Nanobody designs against a tail protein

Target, tail protein: MLMTNKIPKDQLIAVAESFAGVSRFADACYRYYYYHDQASRDYLLSSLAVEFAEYLTKIPTKHHQPIINTALIEISYPQKNLSRSTFCAKERACCMGISRRQYYNLHAGEAIDNIIGNITGIAKVVAGKVREQLGINLKLGY

Starting nanobody, numbered sequentially along the chain: EVQLVESGGGVVQPGGSLRLSCVASRISYRLFAMAWYRQTPGNQRDWLATIIGSWFRDYADSVKGRFTVSRDNAKNTVYLQMNSLRPEDTALYYCRDYSKDYWGQGTLVTVSS

Folding the sequences together gives this model.
Amino acid sequence: MLMTNKIPKDQLIAVAESFAGVSRFADACYRYYYYHDQASRDYLLSSLAVEFAEYLTKIPTKHHQPIINTALIEISYPQKNLSRSTFCAKERACCMGISRRQYYNLHAGEAIDNIIGNITGIAKVVAGKVREQLGINLKLGY
Amino acid sequence: EVQLVESGGGVVQPGGSLRLSCVASRISYRLFAMAWYRQTPGNQRDWLATIIGSWFRDYADSVKGRFTVSRDNAKNTVYLQMNSLRPEDTALYYCRDYSKDYWGQGTLVTVSS
Repeated sequence: MLMTNKIPKDQLIAVAESFAGVSRFADACYRYYYYHDQASRDYLLSSLAVEFAEYLTKIPTKHHQPIINTALIEISYPQKNLSRSTFCAKERACCMGISRRQYYNLHAGEAIDNIIGNITGIAKVVAGKVREQLGINLKLGY
Repeated sequence: EVQLVESGGGVVQPGGSLRLSCVASRISYRLFAMAWYRQTPGNQRDWLATIIGSWFRDYADSVKGRFTVSRDNAKNTVYLQMNSLRPEDTALYYCRDYSKDYWGQGTLVTVSS
């Protein structure tokens, strides 16, 4: 984000949209992670159960949307400590509408962590491609 | 707590092939948005290839057509297939996880006659 403050946001968004011709999902991750774009959030809510099915296979279906929604909410908050999750187990369980005990029994924390991490990783890859296309930080190896 | 572990490096003749592997030290940590880099004697890590899930692959111009990044989700492993190796490919090769910015320790590839 700060690495692109000299380039207008509209130009950054336009370059990201050209990448969307390759992956709508990757574009939505980028736009939600960096800009909290509501249309992208709606797309992710509808697509993540399929895209990240492998992280949800051991969890009853009724908890899949609560897990996805909890992950998306947490992404919208600034991370204050890079080595820790932004939300604790109590906060996540509350967002899911379950007890802390059920949160641990479901292994929901691992699923939420994986979803957040993968959206973050995808957003960072897209951000790197945006910088490359705009000629910024080419020597940083994308 | 999680470390990436590269393997498959070694000594090979010019024109030869090697396949590198990257795994996570914890089985529960799923590899998803991953890249390969190399570092030559002297300095900076150079980006080589990126793979996201099963649907995105990208390569540096210097290795397009010779290197292929791939994944095996059942084994939770990311690979770099290196063909038509040249002496200038001699380097320490690293995998990188974009999700948490983890790096491995590297695996050495030496291409020499």

All structures and binding effects here are model predictions, and experiments might show something different.

Design 1. T50I, in the binder's CDR2, is predicted to impair binding relative to the starting design. T50 rests against target V125 and Y142, whereas the variant has no reliable placement on the target. Isoleucine adds bulk and removes a hydroxyl, so space here may be limited. The starting design remains the current lead.

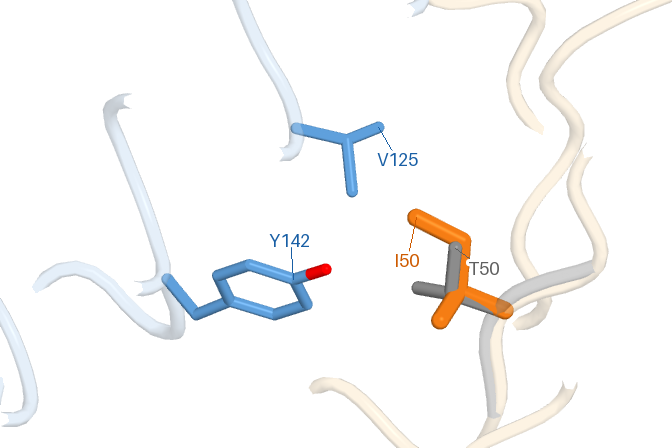
T50I overlaid on the earlier pose, with the old side chain in gray, the new one in orange and target V125 and Y142 in blue. In every panel, a dashed line is a polar contact in that particular model; the text follows the consensus of the predictions, so the two can differ.

Design 2. F32L, in CDR1, is inferior by the score. The binder's phenylalanine lies against target F52, N118 and I122, and with leucine the binding mode becomes uncertain. Simply keeping this position hydrophobic does not appear to be enough.

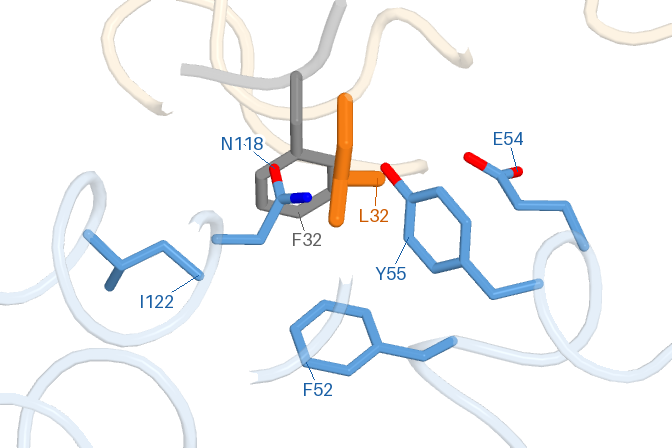
F32L beside target F52, N118 and I122.

Design 3. A33F/D58I is predicted to impair binding. In the current lead, A33 sits against target G121 and D58 forms a salt bridge with target K129. The variant cannot be placed with confidence. A ring may crowd the close approach to glycine, and isoleucine cannot pair with lysine, so either edit could be responsible.

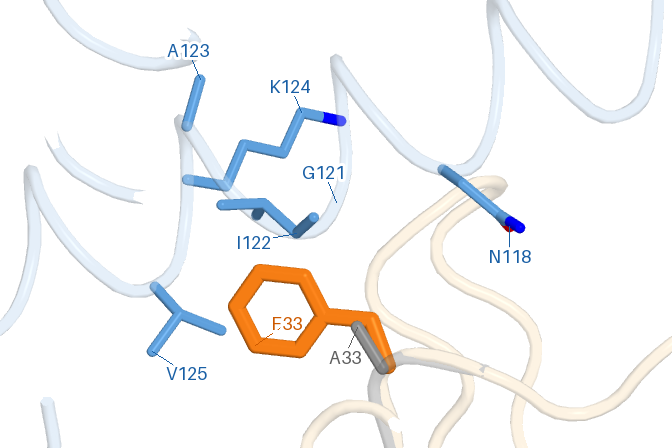
A33F on the earlier pose, near target G121, I122 and V125.

Design 4. T50D/F56R/S99Q gives a design inferior by the score, with no dependable pose. Two charges replace binder residues that touch largely nonpolar surface: T50 at target V125 and Y142, and F56 at target F19 and V22. Glutamine may also be too long to keep the hydrogen bond from binder S99 to the backbone of target G117.

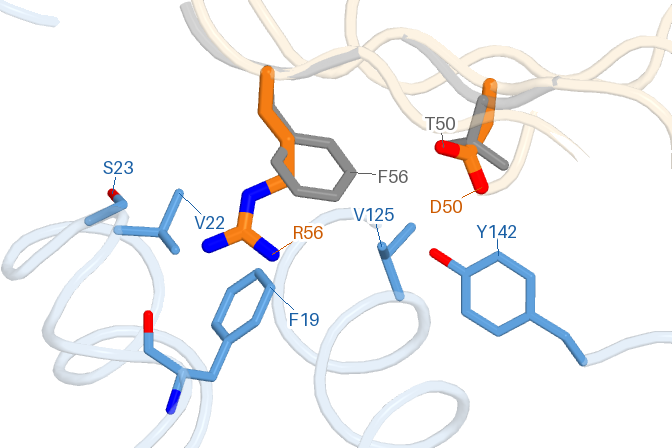
F56R and T50D on the earlier pose, with target F19, V22, V125 and Y142.

Design 5. With A33G/Y98K, binding is predicted to be impaired. Both original residues touch target G121, and Y98, in CDR3, also covers target V125. The new contacts are uncertain, but losing a methyl group and an aromatic ring plausibly weakens packing along this helix.

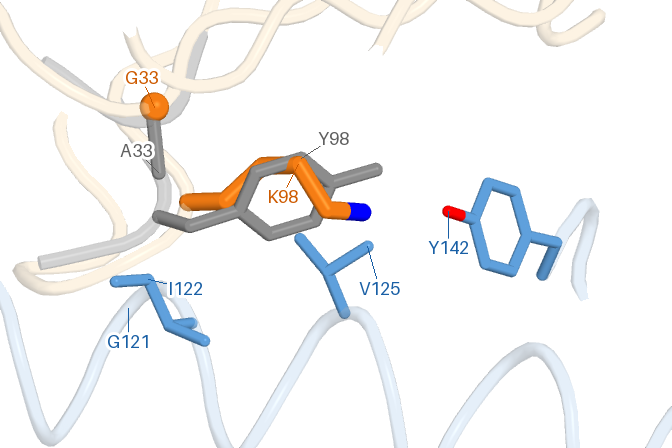
Y98K and A33G on the earlier pose, near target G121 and V125.

Design 6. T50R/I52P/F56H is inferior by the score and yields no trustworthy placement. The three original CDR2 residues together cover target F19, V22, I122, V125 and Y142. Arginine and histidine may be too polar for that patch, while proline could distort the loop.

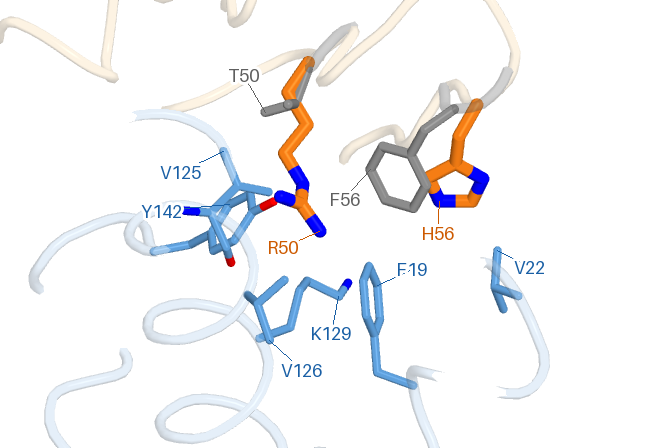
T50R and F56H on the earlier pose, with target F19, V22, V125 and Y142.

Design 7. F56Q/D58A/Y98H is predicted to impair binding. The edits remove the ring facing target F19 and V22, delete the charge paired with target K129, and shrink the ring over target G121 and V125. No clear pose emerges, and the costs cannot be separated.

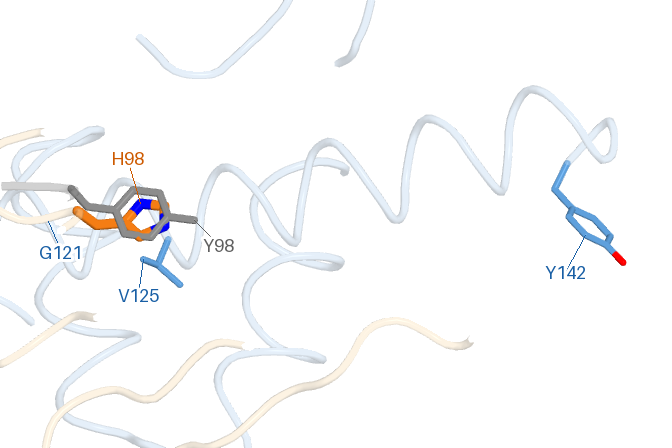
Y98H beside target G121, V125 and Y142.

Design 8. R30Y/I52V comes out inferior by the score. Binder R30 pairs with target E54 and leans on target Y55, while binder I52 meets target I122 and V125. The variant's contacts are unresolved, but tyrosine cannot form the salt bridge and valine has less reach.

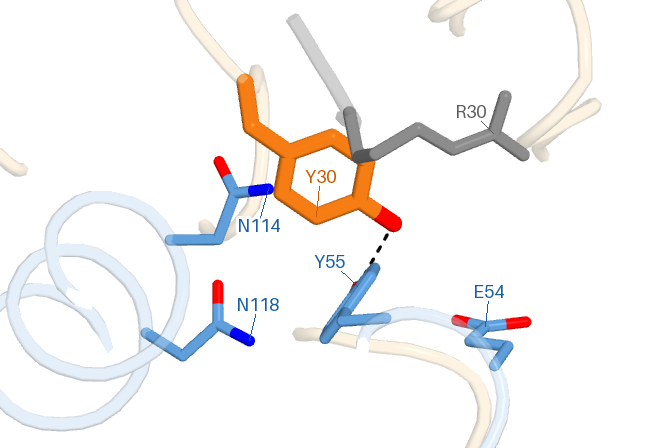
R30Y with target E54, Y55, N114 and N118.

Design 9. T50I/F56D is predicted to impair binding, leaving the pose in doubt. T50I is already unfavorable alone, so the aspartate's share is unknown, although a carboxylate seems a poor substitute for a ring against target F19 and V22. None of the edits so far is carried forward.

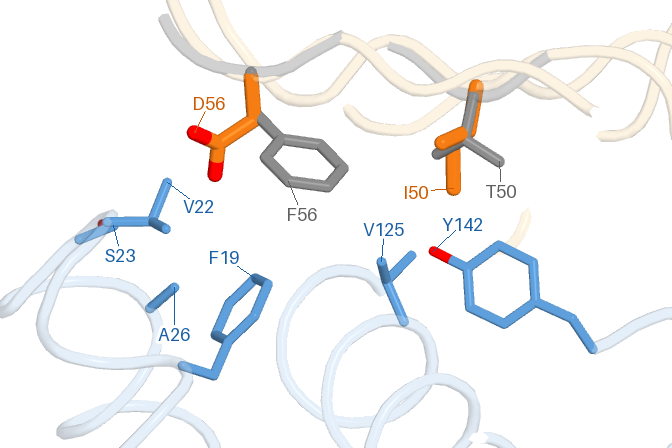
F56D and T50I on the earlier pose, near target F19, V22, V125 and Y142.

Design 10. S28T, in CDR1, is predicted to improve binding greatly. Serine only grazes target N114, and threonine makes no consistent target contact. Elsewhere, the binder's framework W47 loses its contacts with target G141 and Y142. These changes do not explain the gain, though the branched side chain might influence the loop's shape. This design becomes the current lead.

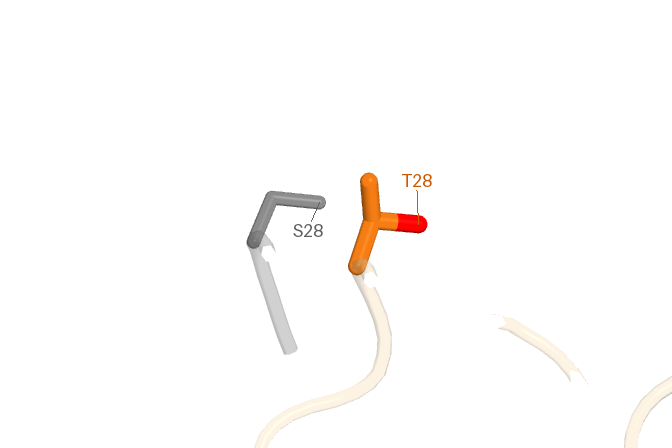
S28T, with no target residue close enough to be drawn.

Design 11. F32W/A33L/W55Y is far inferior to the current lead by the score. In the lead, F32 touches target N118 and I122, A33 touches target G121, and W55 touches target S23. The variant lacks a convincing pose. Enlarging two adjacent residues may crowd the target helix, although the smaller ring at binder position 55 could also matter.

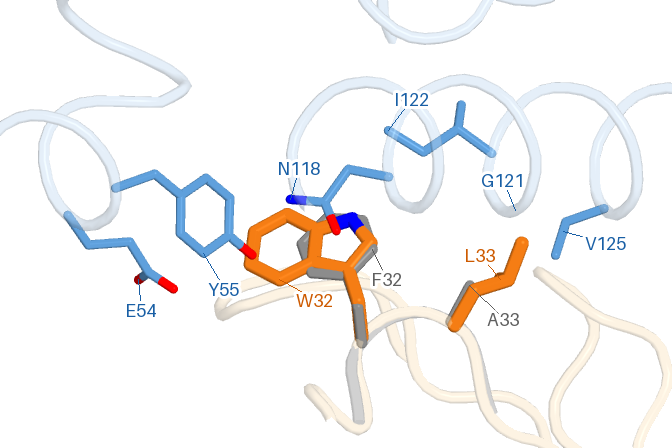
F32W and A33L on the earlier pose, with target N118, G121 and I122.

Design 12. F32N/S99G/K100F is predicted to improve binding. Binder N32 trades the old ring's packing for a hydrogen bond to target N118. G99 gives up serine's hydrogen bond to target G117 and only brushes the helix. Where K100 has no lasting contact, F100 lies against target R84, D113, I116 and G117. CDR1 also gains contacts: T28 meets target E110, and the backbones of T28 and R30 hydrogen-bond to target N114. The new aromatic packing is a plausible contributor, but no edit is isolated. All three enter the current lead.

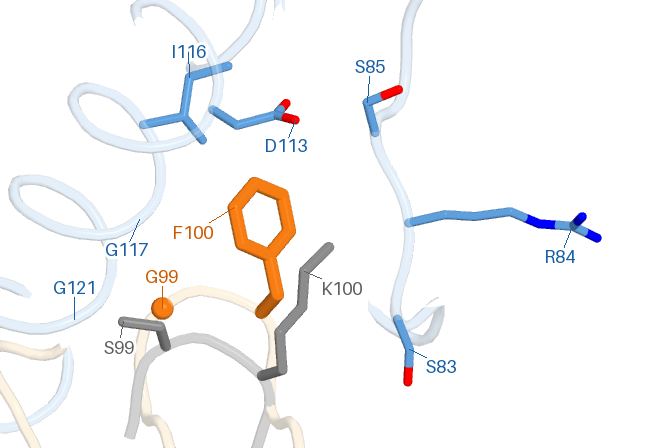
K100F and S99G with target R84, D113, I116 and G117.

Design 13. T50S/F100W is superior by the score. Like phenylalanine, binder W100 touches target R84, D113 and I116, but it also reaches target S83 and S85. Its backbone hydrogen-bonds to S83, and its side chain to the backbone of D113, which an indole NH can do and a phenyl ring cannot. Binder S50 loses threonine's contact with target V125, and binder D101 loses its salt bridge with target K124. Tryptophan's contacts may outweigh these losses, though neither edit is tested alone. Both join the current lead.

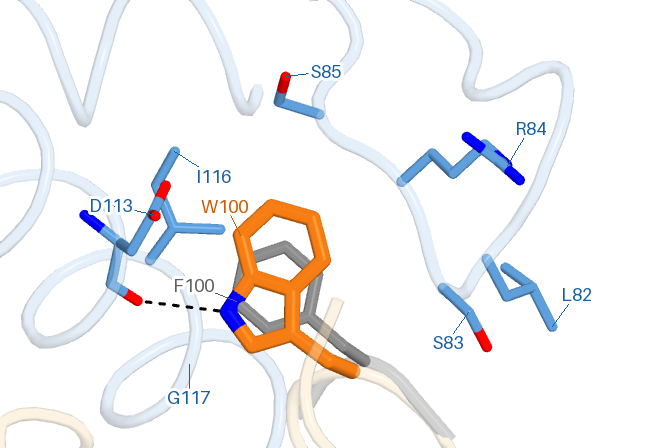
F100W among target S83, R84, S85, D113 and I116.

Design 14. N32A/D101N is predicted to impair binding severely, and the placement becomes unreliable. Alanine cannot keep the hydrogen bond from binder N32 to target N118. Binder D101, which now rests on target L82, keeps its approximate size but loses its charge. The missing hydrogen bond is a plausible cause, but the charge may matter too.

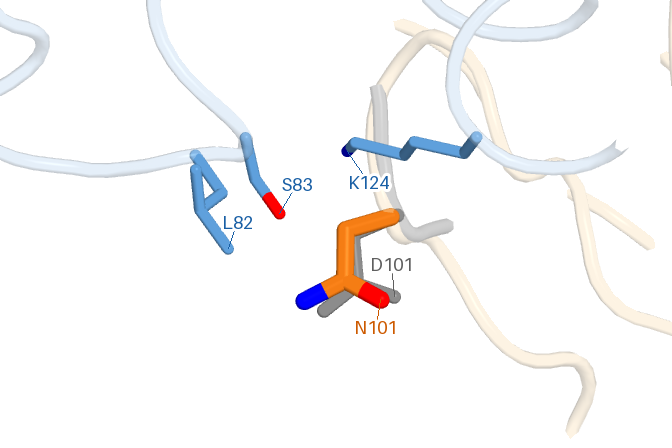
D101N on the earlier pose, near target L82, S83 and K124.

Design 15. R30Y/A33Y/G99L is far inferior by the score, with no settled binding mode. It removes the arginine that pairs with target E54 and touches target Y55 and N114. It also adds bulk where binder A33 and G99 approach the helix around target G117 and G121, probably leaving too little room.

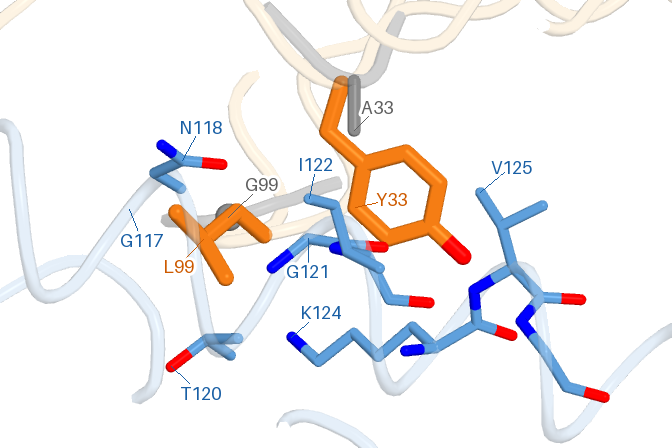
A33Y and G99L on the earlier pose, with target G117, T120, G121 and K124.

Design 16. For T28S/M34V/W100K, binding is predicted to be sharply impaired. In the current lead, T28 contacts target E110 and N114, M34 has no regular target contact, and W100 spans the target's S83–S85 loop and the helix at D113. The variant's contacts cannot be established. Lysine lacks the indole's broad face and may be repelled by target R84, while T28S reverses an earlier favorable edit.

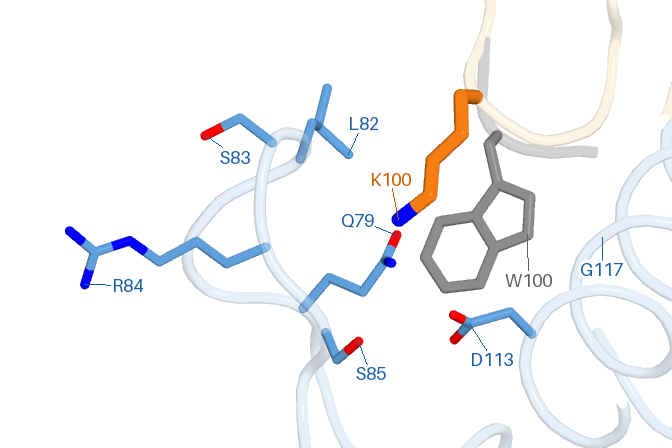
W100K with target S83, R84, S85 and D113.

Design 17. T28G/W100K is far inferior by the score and has no credible pose. With binder M34 intact, replacing the residues that meet target E110 and N114 and the S83–S85 loop is enough for a large predicted loss. Glycine may loosen CDR1, so the loss cannot be assigned to lysine alone. The current lead stands.

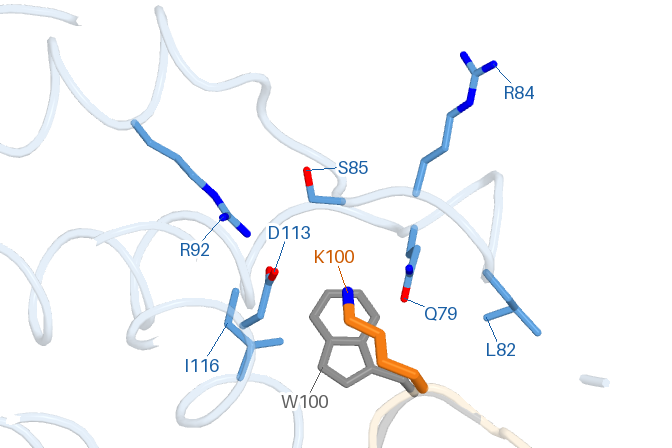
W100K near target R84, R92, D113 and I116.

The best overall is design 13, which carries S28T/F32N/T50S/S99G/K100W. It is far superior to the start by the score, and its interface is predicted with confidence.

Final nanobody: EVQLVESGGGVVQPGGSLRLSCVASRITYRLNAMAWYRQTPGNQRDWLASIIGSWFRDYADSVKGRFTVSRDNAKNTVYLQMNSLRPEDTALYYCRDYGWDYWGQGTLVTVSS

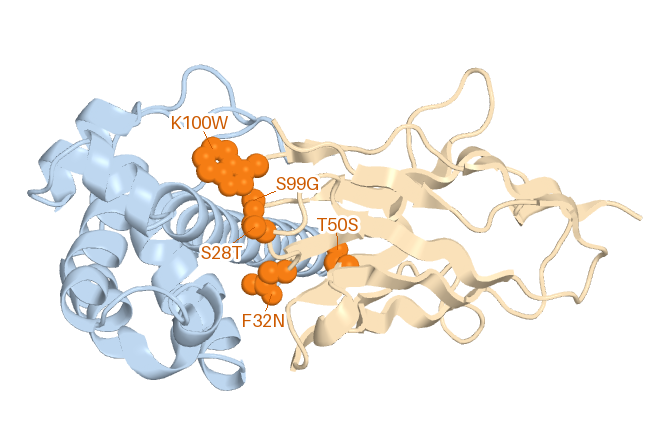
The whole final complex, with the target in pale blue, the binder in pale orange and side chains that differ from the start as orange spheres.

The predictions favor a binder that lies closely along the target's helical stretch from E110 to K129. Small residues at binder positions 33 and 99 appear to suit the surface around target G117 and G121. Hydrophobic binder residues I52, F56 and Y98 gather around target V125, with F56 also reaching target F19 and W55 resting on target S23. At binder position 100, the favored designs carry a large aromatic, best of all a tryptophan that can both pack and hydrogen-bond between the helix and the target's S83–S85 loop.

Among polar residues, the predictions favor threonine at binder position 28, the only gain isolated to a single edit. They also favor designs with N32 hydrogen-bonded to target N118, R30 paired with target E54, and D58 paired with target K129, despite the nearby like charge of target E132. Binder position 50 seems best kept small and polar, as serine or threonine. The edits to avoid are those that add bulk at binder positions 33, 50 or 99, put polar or charged groups in place of the rings at 56, 98 or 100, or remove the charges at 30 and 58. Most of these preferences are inferred from combined edits, so they are less certain for any one position.